Q: The target is a KWG repeat protein from Brevibacillus: MIKPQFDQANKFVNRIAKVMINGKVAYINEKGKVLLKTAYTEAGDFHQGLAWILSNGKVGYIDTKGKLVIKPRFEPDYGMDTSAGDFQSNGLAPALLNGKWGFINKKGVWVIKPQFAWVRSISPAGFAVVGVQ

The starting minibinder is: SDFIEAYLLIVLGDRILLANVDPDEPGGKLRVYEYDPDEPASEWEEYSLDDFTEEEQARIEAVFEAYLAEEAEAEQ

The two are predicted to dock like this:
């Protein structure tokens, strides 16, 4: 039996790797077992139990079972496939709305309202750098 | 203003602080502001580091040291 081929594999994050299967995002364990298949063509790695996903041009978040926890309503970062939308160890993730960055909790509620011109997440220490105008 | 200033975002318990990071100011002190959801950034209160407990000061300084270490690593 031929093993499933992955179209793209990323580095393991918390022992889960994001891969592409037939153009859709999926997640595997370190033995290559598929833990979750999704219908999304773009999604992040799992951080703090949530992964961003892109749906109909908006960003939302799923849990490790693929359940949509935060409905798609934030703007994508058009510049990069970056970690800017990942939840940090402090339980917050940067989110873009109406061209400005703020920070949301794991329920998608603004803890810091959209107001920053840019964000650079610097993950291991649980802080971020933000641009204020 | 055409200028964009960079701030270090620090979560300290239930407080959210913004510290001004100026790499060109030798021996410079952090200028610390507290986020107020009801005010624009221009209205946020500025704090001296002395306004925080020793534990809070140590946490703020540890975050700043981590930031500086990451900046130094990125230049290599």
């Amino acid at each position: 039996m031929i093993k499933p081929q992955f179209d793209q594999a990323n580095k393991f994050v918390n022992r889960i790797a994001k891969v592409m299967i037939n153009g859709k995002v999926a997640y595997i364990n370190e033995k290559g077992k598929v833990l979750l298949k999704t219908a999304y063509t773009e999604a992040g790695d799992f951080h703090q139990g949530l992964a961003w996903i892109l749906s109909n041009g908006k960003v939302g978040y799923i849990d490790t079972k693929g359940k949509l926890v935060i409905k798609p309503r934030f703007e994508p970062d058009y510049g990069m496939d970056t970690s800017a939308g990942d939840f940090q160890s402090n339980g917050l993730a940067p989110a873009l709305l109406n061209g400005k960055w703020g920070f949301i909790n794991k329920k998608g509620v603004w803890v810091i309202k959209p107001q920053f011109a840019w964000v650079r997440s610097i993950s291991p220490a649980g802080f971020a750098v933000v641009g204020v105008q | 203003s055409d200028f964009i200033e960079a701030y270090l975002l620090i979560v300290l318990g239930d407080r959210i602080l913004l510290a001004n990071v100026d790499p060109d100011e030798p021996g410079g002190k952090l200028r610390v502001y507290e986020y107020d959801p009801d005010e624009p950034a221009s209205e946020w209160e500025e704090y001296s580091l002395d306004d925080f407990t020793e534990e809070e000061q140590a946490r703020i300084e540890a975050v700043f040291e981590a930031y500086l270490a990451e900046e130094a690593e990125a230049e290599q």

A: All structures and outcomes here are computed predictions, with nothing measured in a lab.

Q: What does tryptophan in place of the binder's Leu9 do, with aspartate in place of Ala66?

A: The pair is predicted to be strongly deleterious, leaving no reliable binding pose. Leu9, on the binder's first strand, nestles against target Phe103, Ile112 and Ala128, where tryptophan may be too bulky. Aspartate also brings charge near target Phe127.

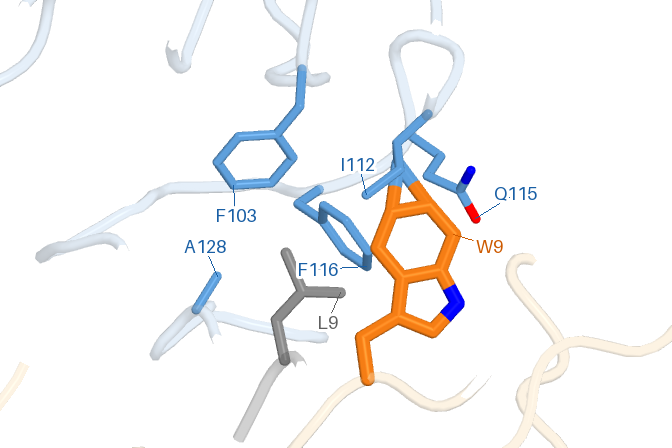
Tryptophan (orange) in place of Leu9 (gray), with target Phe103, Ile112 and Ala128 (blue). In every panel, a dashed line is a polar contact in that particular model; the description keeps to bonds found in a majority of the models.

Q: What about histidine in place of Leu9, lysine in place of Arg59 and glycine in place of Glu71?

A: The modelled interaction gets much weaker, and the binder's placement becomes uncertain. Polar histidine may suit Leu9's greasy site poorly, while glycine cannot keep Glu71's salt bridge to target Arg120. Arg59 only grazes the target to begin with.

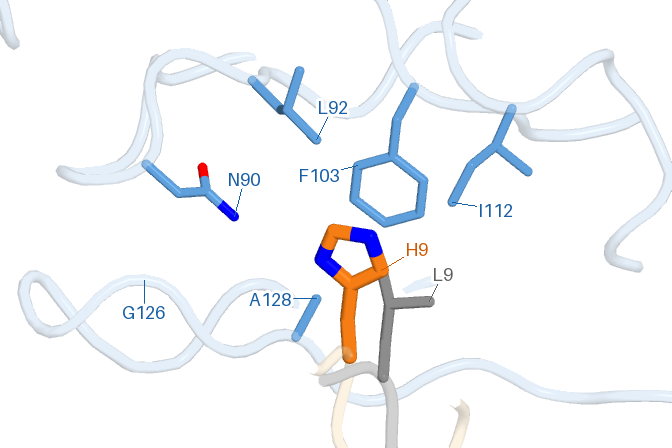
Histidine in place of Leu9, with target Phe103, Ile112 and Ala128.

Q: And leucine in place of Ile4, with isoleucine in place of Tyr7?

A: This candidate is predicted to be highly deleterious, with no dependable pose. Originally, Ile4 lies against target Trp118 and Gly131 through Gln133, and Tyr7 against target Val132. Both replacements are hydrophobic, so shape may matter here.

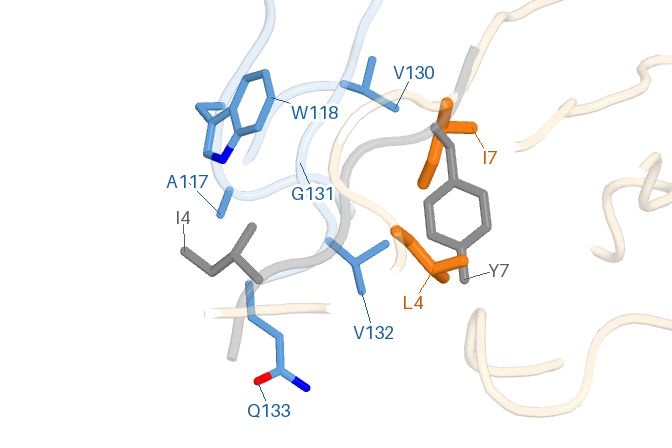
Leucine and isoleucine in place of Ile4 and Tyr7, with target Trp118 and Val132.

Q: How does phenylalanine in place of Leu18 fare, with arginine in place of Glu70?

A: The modelled interaction gets stronger, making this the best design so far. On the second strand, Phe18 keeps leucine's contact with target Phe116 and adds Ile112 and Val130, plausibly filling a hydrophobic patch better. Helix position 70 shifts from target Phe127 to Ile122, and either mutation could be responsible.

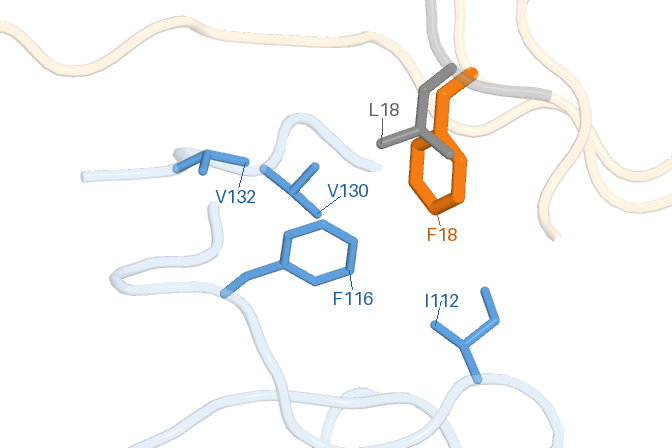
Phenylalanine in place of Leu18, with target Ile112, Phe116 and Val130.

Q: Building on that, what of tryptophan in place of Leu8 and isoleucine in place of Leu9?

A: Together they are predicted to be deleterious. Trp8 still meets target Phe127. Ile9 keeps the backbone hydrogen bond to target Ala128 but stops packing against it, and binder Trp44 loses target Gln115.

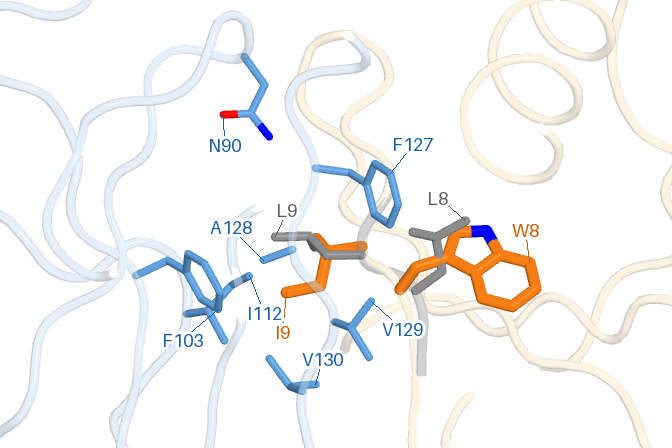
Tryptophan and isoleucine in place of Leu8 and Leu9, with target Phe103, Phe127 and Ala128.

Q: What about prolines in place of Phe3 and Leu9, with serine in place of Arg70?

A: The combination is predicted to be beneficial and is carried forward. Pro3 has no lasting contact, and of leucine's partners Pro9 keeps only target Phe103. Ser70 moves onto target Phe127, binder Tyr67 and Glu71 gain target Ile122, and binder Leu8 gains target Val129. That packing may outweigh the lost backbone hydrogen bonds to target Ala128 and Val132.

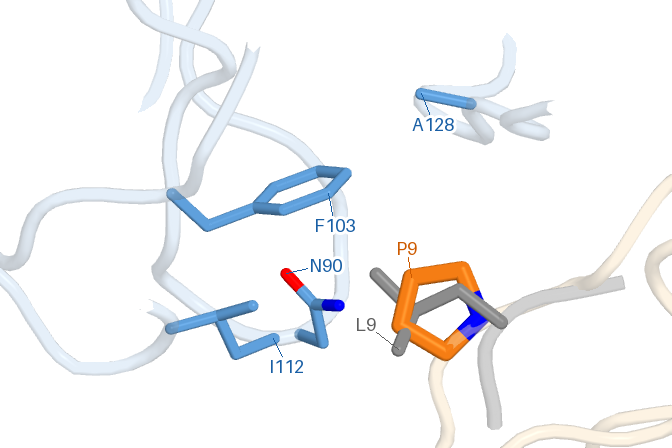
Proline in place of Leu9, with target Phe103, Ile112 and Ala128.

Q: And valine in place of Ala6, with tryptophan in place of Tyr7?

A: The modelled interaction gets weaker. Position 6 trades target Trp118 for Val129, while Trp7 keeps the backbone bond to target Val130. The binder's helix loses packing on target Ile122 and Phe127, which a new salt bridge from binder Asp38 to target Lys113 apparently cannot offset.

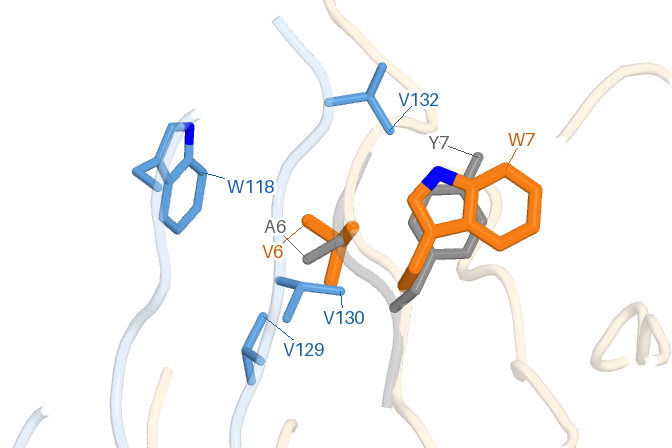
Valine and tryptophan in place of Ala6 and Tyr7, with target Trp118, Val129 and Val130.

Q: What comes of phenylalanine in place of Tyr7 and isoleucine in place of Tyr67?

A: A much weaker modelled interaction. Phe7 preserves the backbone bond, but where Tyr67 spans target Ile122, Phe127 and Val129, isoleucine reaches only Phe127. That shorter reach is a likely cause, though it is not isolated.

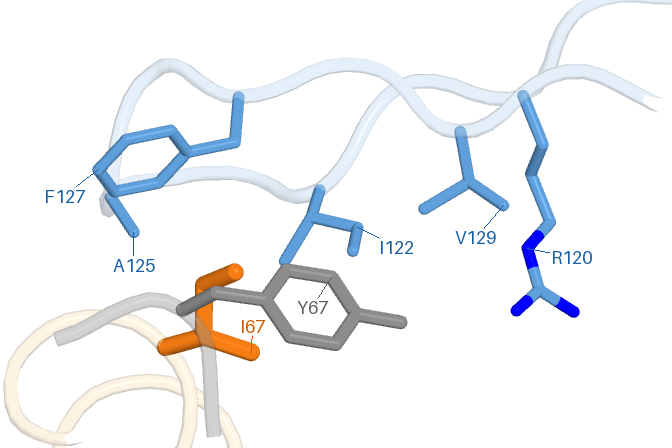
Isoleucine in place of Tyr67, with target Ile122, Phe127 and Val129.

Q: How about lysine in place of Val63 and alanine in place of Ser70?

A: These are predicted to be neutral and are not kept. Position 63 only brushes target Phe127 either way, and alanine rests on that ring as serine does.

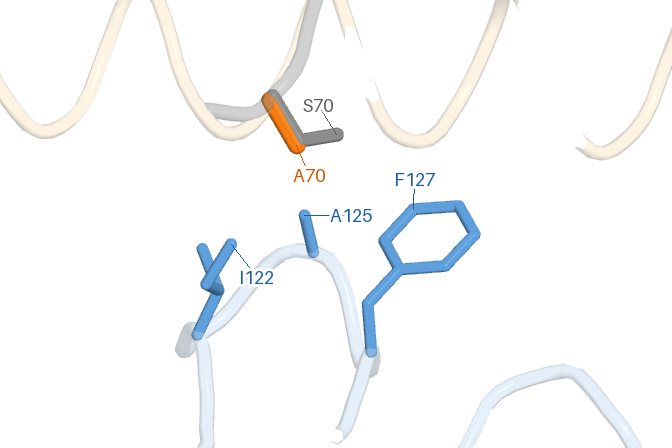
Alanine in place of Ser70, with target Ile122 and Phe127.

Q: And methionine in place of Leu8, tryptophan in place of Tyr35 and aspartate in place of Glu71?

A: The effect is predicted to be severely deleterious, and no trustworthy pose emerges. Leu8 normally touches target Val129, while Tyr35, in a loop, lies against target Ile112 and hydrogen-bonds to the backbone of Lys113. Tryptophan may not fit that arrangement.

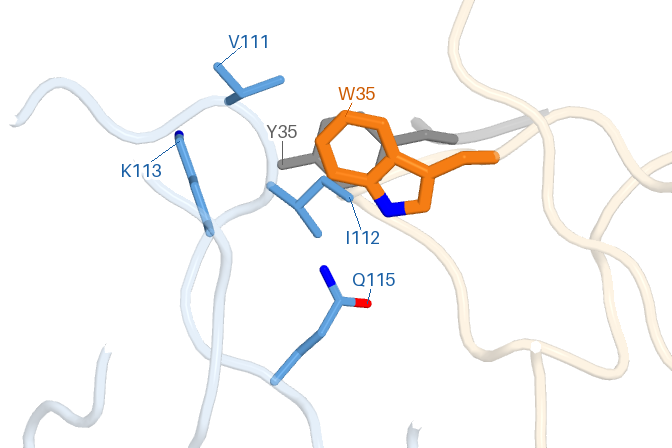
Tryptophan in place of Tyr35, with target Ile112 and Lys113.

Q: What if aspartate in place of Glu71 comes with threonine in place of Val63?

A: The modelled interaction is about unchanged, so the best design so far stands. Thr63 remains marginal, and Asp71 retains both the salt bridge to target Arg120 and contact with Ile122. This suggests the previous candidate suffers mainly from its other mutations.

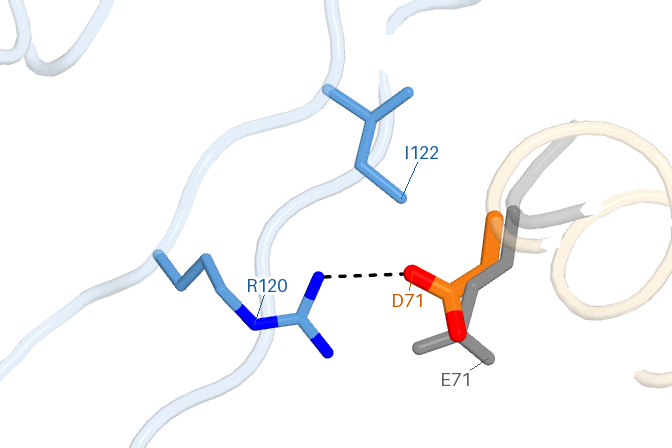
Aspartate in place of Glu71, with target Arg120 and Ile122.

Q: What do leucine in place of Tyr33 and proline in place of Ala41 do?

A: They are predicted to be beneficial, and both are kept. Position 33 has no stable target contact either way, but Pro41 settles against target Val132, perhaps stiffening its own loop. Binder Tyr7 gains packing on target Phe116 and Val130, and Pro9 a backbone hydrogen bond to target Asn90, although some contacts with target Trp118 and Phe127 go.

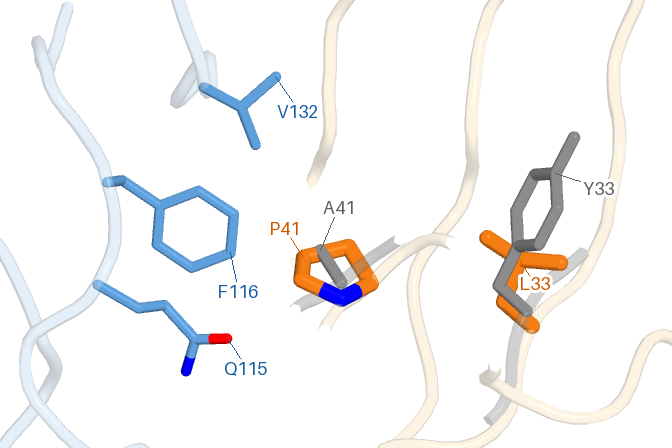
Leucine and proline in place of Tyr33 and Ala41, with target Gln115 and Val132.

Q: And aspartate in place of Tyr7, lysine in place of Pro37 and alanine in place of Ser70?

A: The modelled interaction gets far weaker, with no convincing pose. Aspartate probably suits Tyr7's nonpolar partners, target Phe116, Val130 and Val132, poorly. Lysine may repel target Lys113, on which Pro37 rests, and alanine cannot make the hydrogen bond Ser70 now forms with target Arg120.

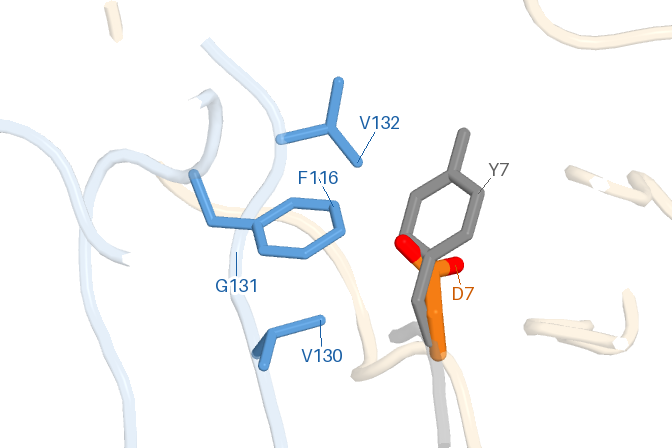
Aspartate in place of Tyr7, with target Phe116, Val130 and Val132.

Q: What about aspartates in place of Glu5 and Ala6, with valine in place of Pro37?

A: This candidate is predicted to be strongly deleterious. Asp6 gains a salt bridge to target Arg120, but binder Ser70 loses its bond there, possibly through competition. Asp5 and Val37 hold no steady contacts, and Tyr7 stops packing against target Phe116 and Val130.

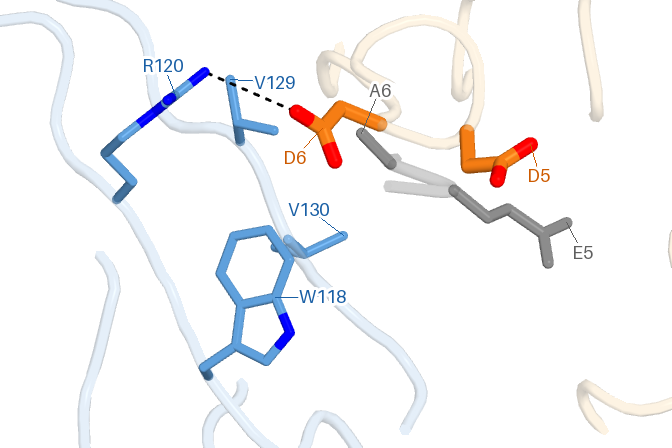
Aspartates in place of Glu5 and Ala6, with target Trp118, Arg120 and Val129.

Q: How do isoleucine in place of Glu5 and leucine in place of Tyr67 fare?

A: They make the modelled interaction much weaker. Position 5 stays peripheral, while Leu67 only skims target Ile122 and Val129. Binder Ser70 and Glu71 both lose their bonds to target Arg120, suggesting that tyrosine helps seat the helix.

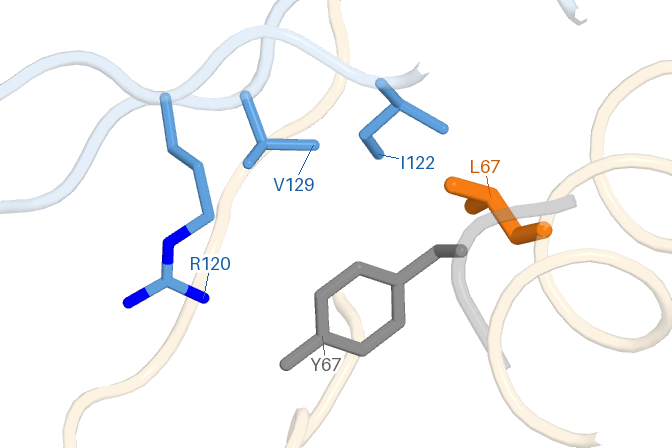
Leucine in place of Tyr67, with target Arg120, Ile122 and Val129.

Q: And serine in place of Tyr35, tyrosine in place of Trp44 and tryptophan in place of Ala62?

A: The set is predicted to be highly deleterious. Ser35, probably too short, loses target Ile112 and Lys113. Tyr44 hardly reaches tryptophan's partner, target Gln115, and Trp62 finds no lasting contact.

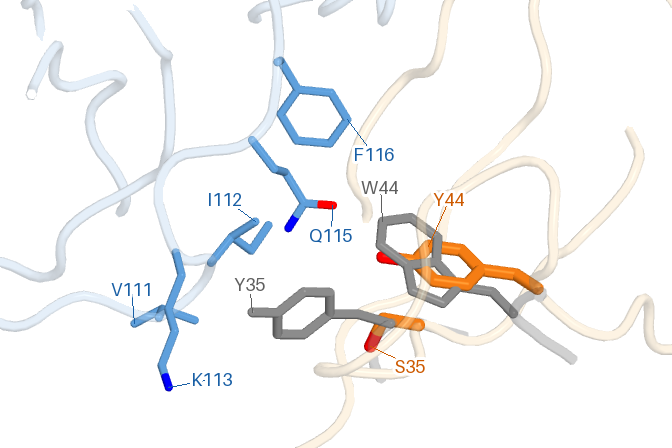
Serine and tyrosine in place of Tyr35 and Trp44, with target Ile112, Lys113 and Gln115.

Q: Which design is best overall?

A: The one carrying Pro3, Pro9, Phe18, Leu33, Pro41 and Ser70, whose modelled interaction is far stronger than the starting design's: SDPIEAYLPIVLGDRILFANVDPDEPGGKLRVLEYDPDEPPSEWEEYSLDDFTEEEQARIEAVFEAYLASEAEAEQ

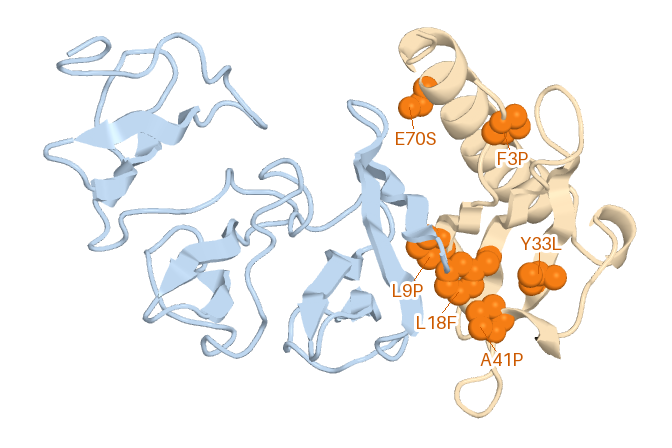
The final complex, with the target pale blue, the binder pale orange and mutated side chains as orange spheres.

Q: What does this target want from a binder?

A: The predictions favor hydrophobic cover of the target's strands, supported by polar contacts. On the binder's strands, that means Tyr7 pairing its backbone with target Val130, a compact Pro9 against target Phe103, and aromatic Phe18 over target Ile112 and Phe116. In the loops, they favor Tyr35 and Pro37 beside target Lys113, Pro41 on target Val132 and Trp44 on target Gln115. On the helix, they favor Tyr67 across target Ile122 and Val129, with a small residue at 70 and an acidic one at 71 near target Arg120.

They disfavor bulky or polar residues at binder position 9, charge at 7, aliphatic replacements for Tyr67, and swapping out Tyr35 or Pro37. Because every candidate combines mutations, these preferences remain inferences.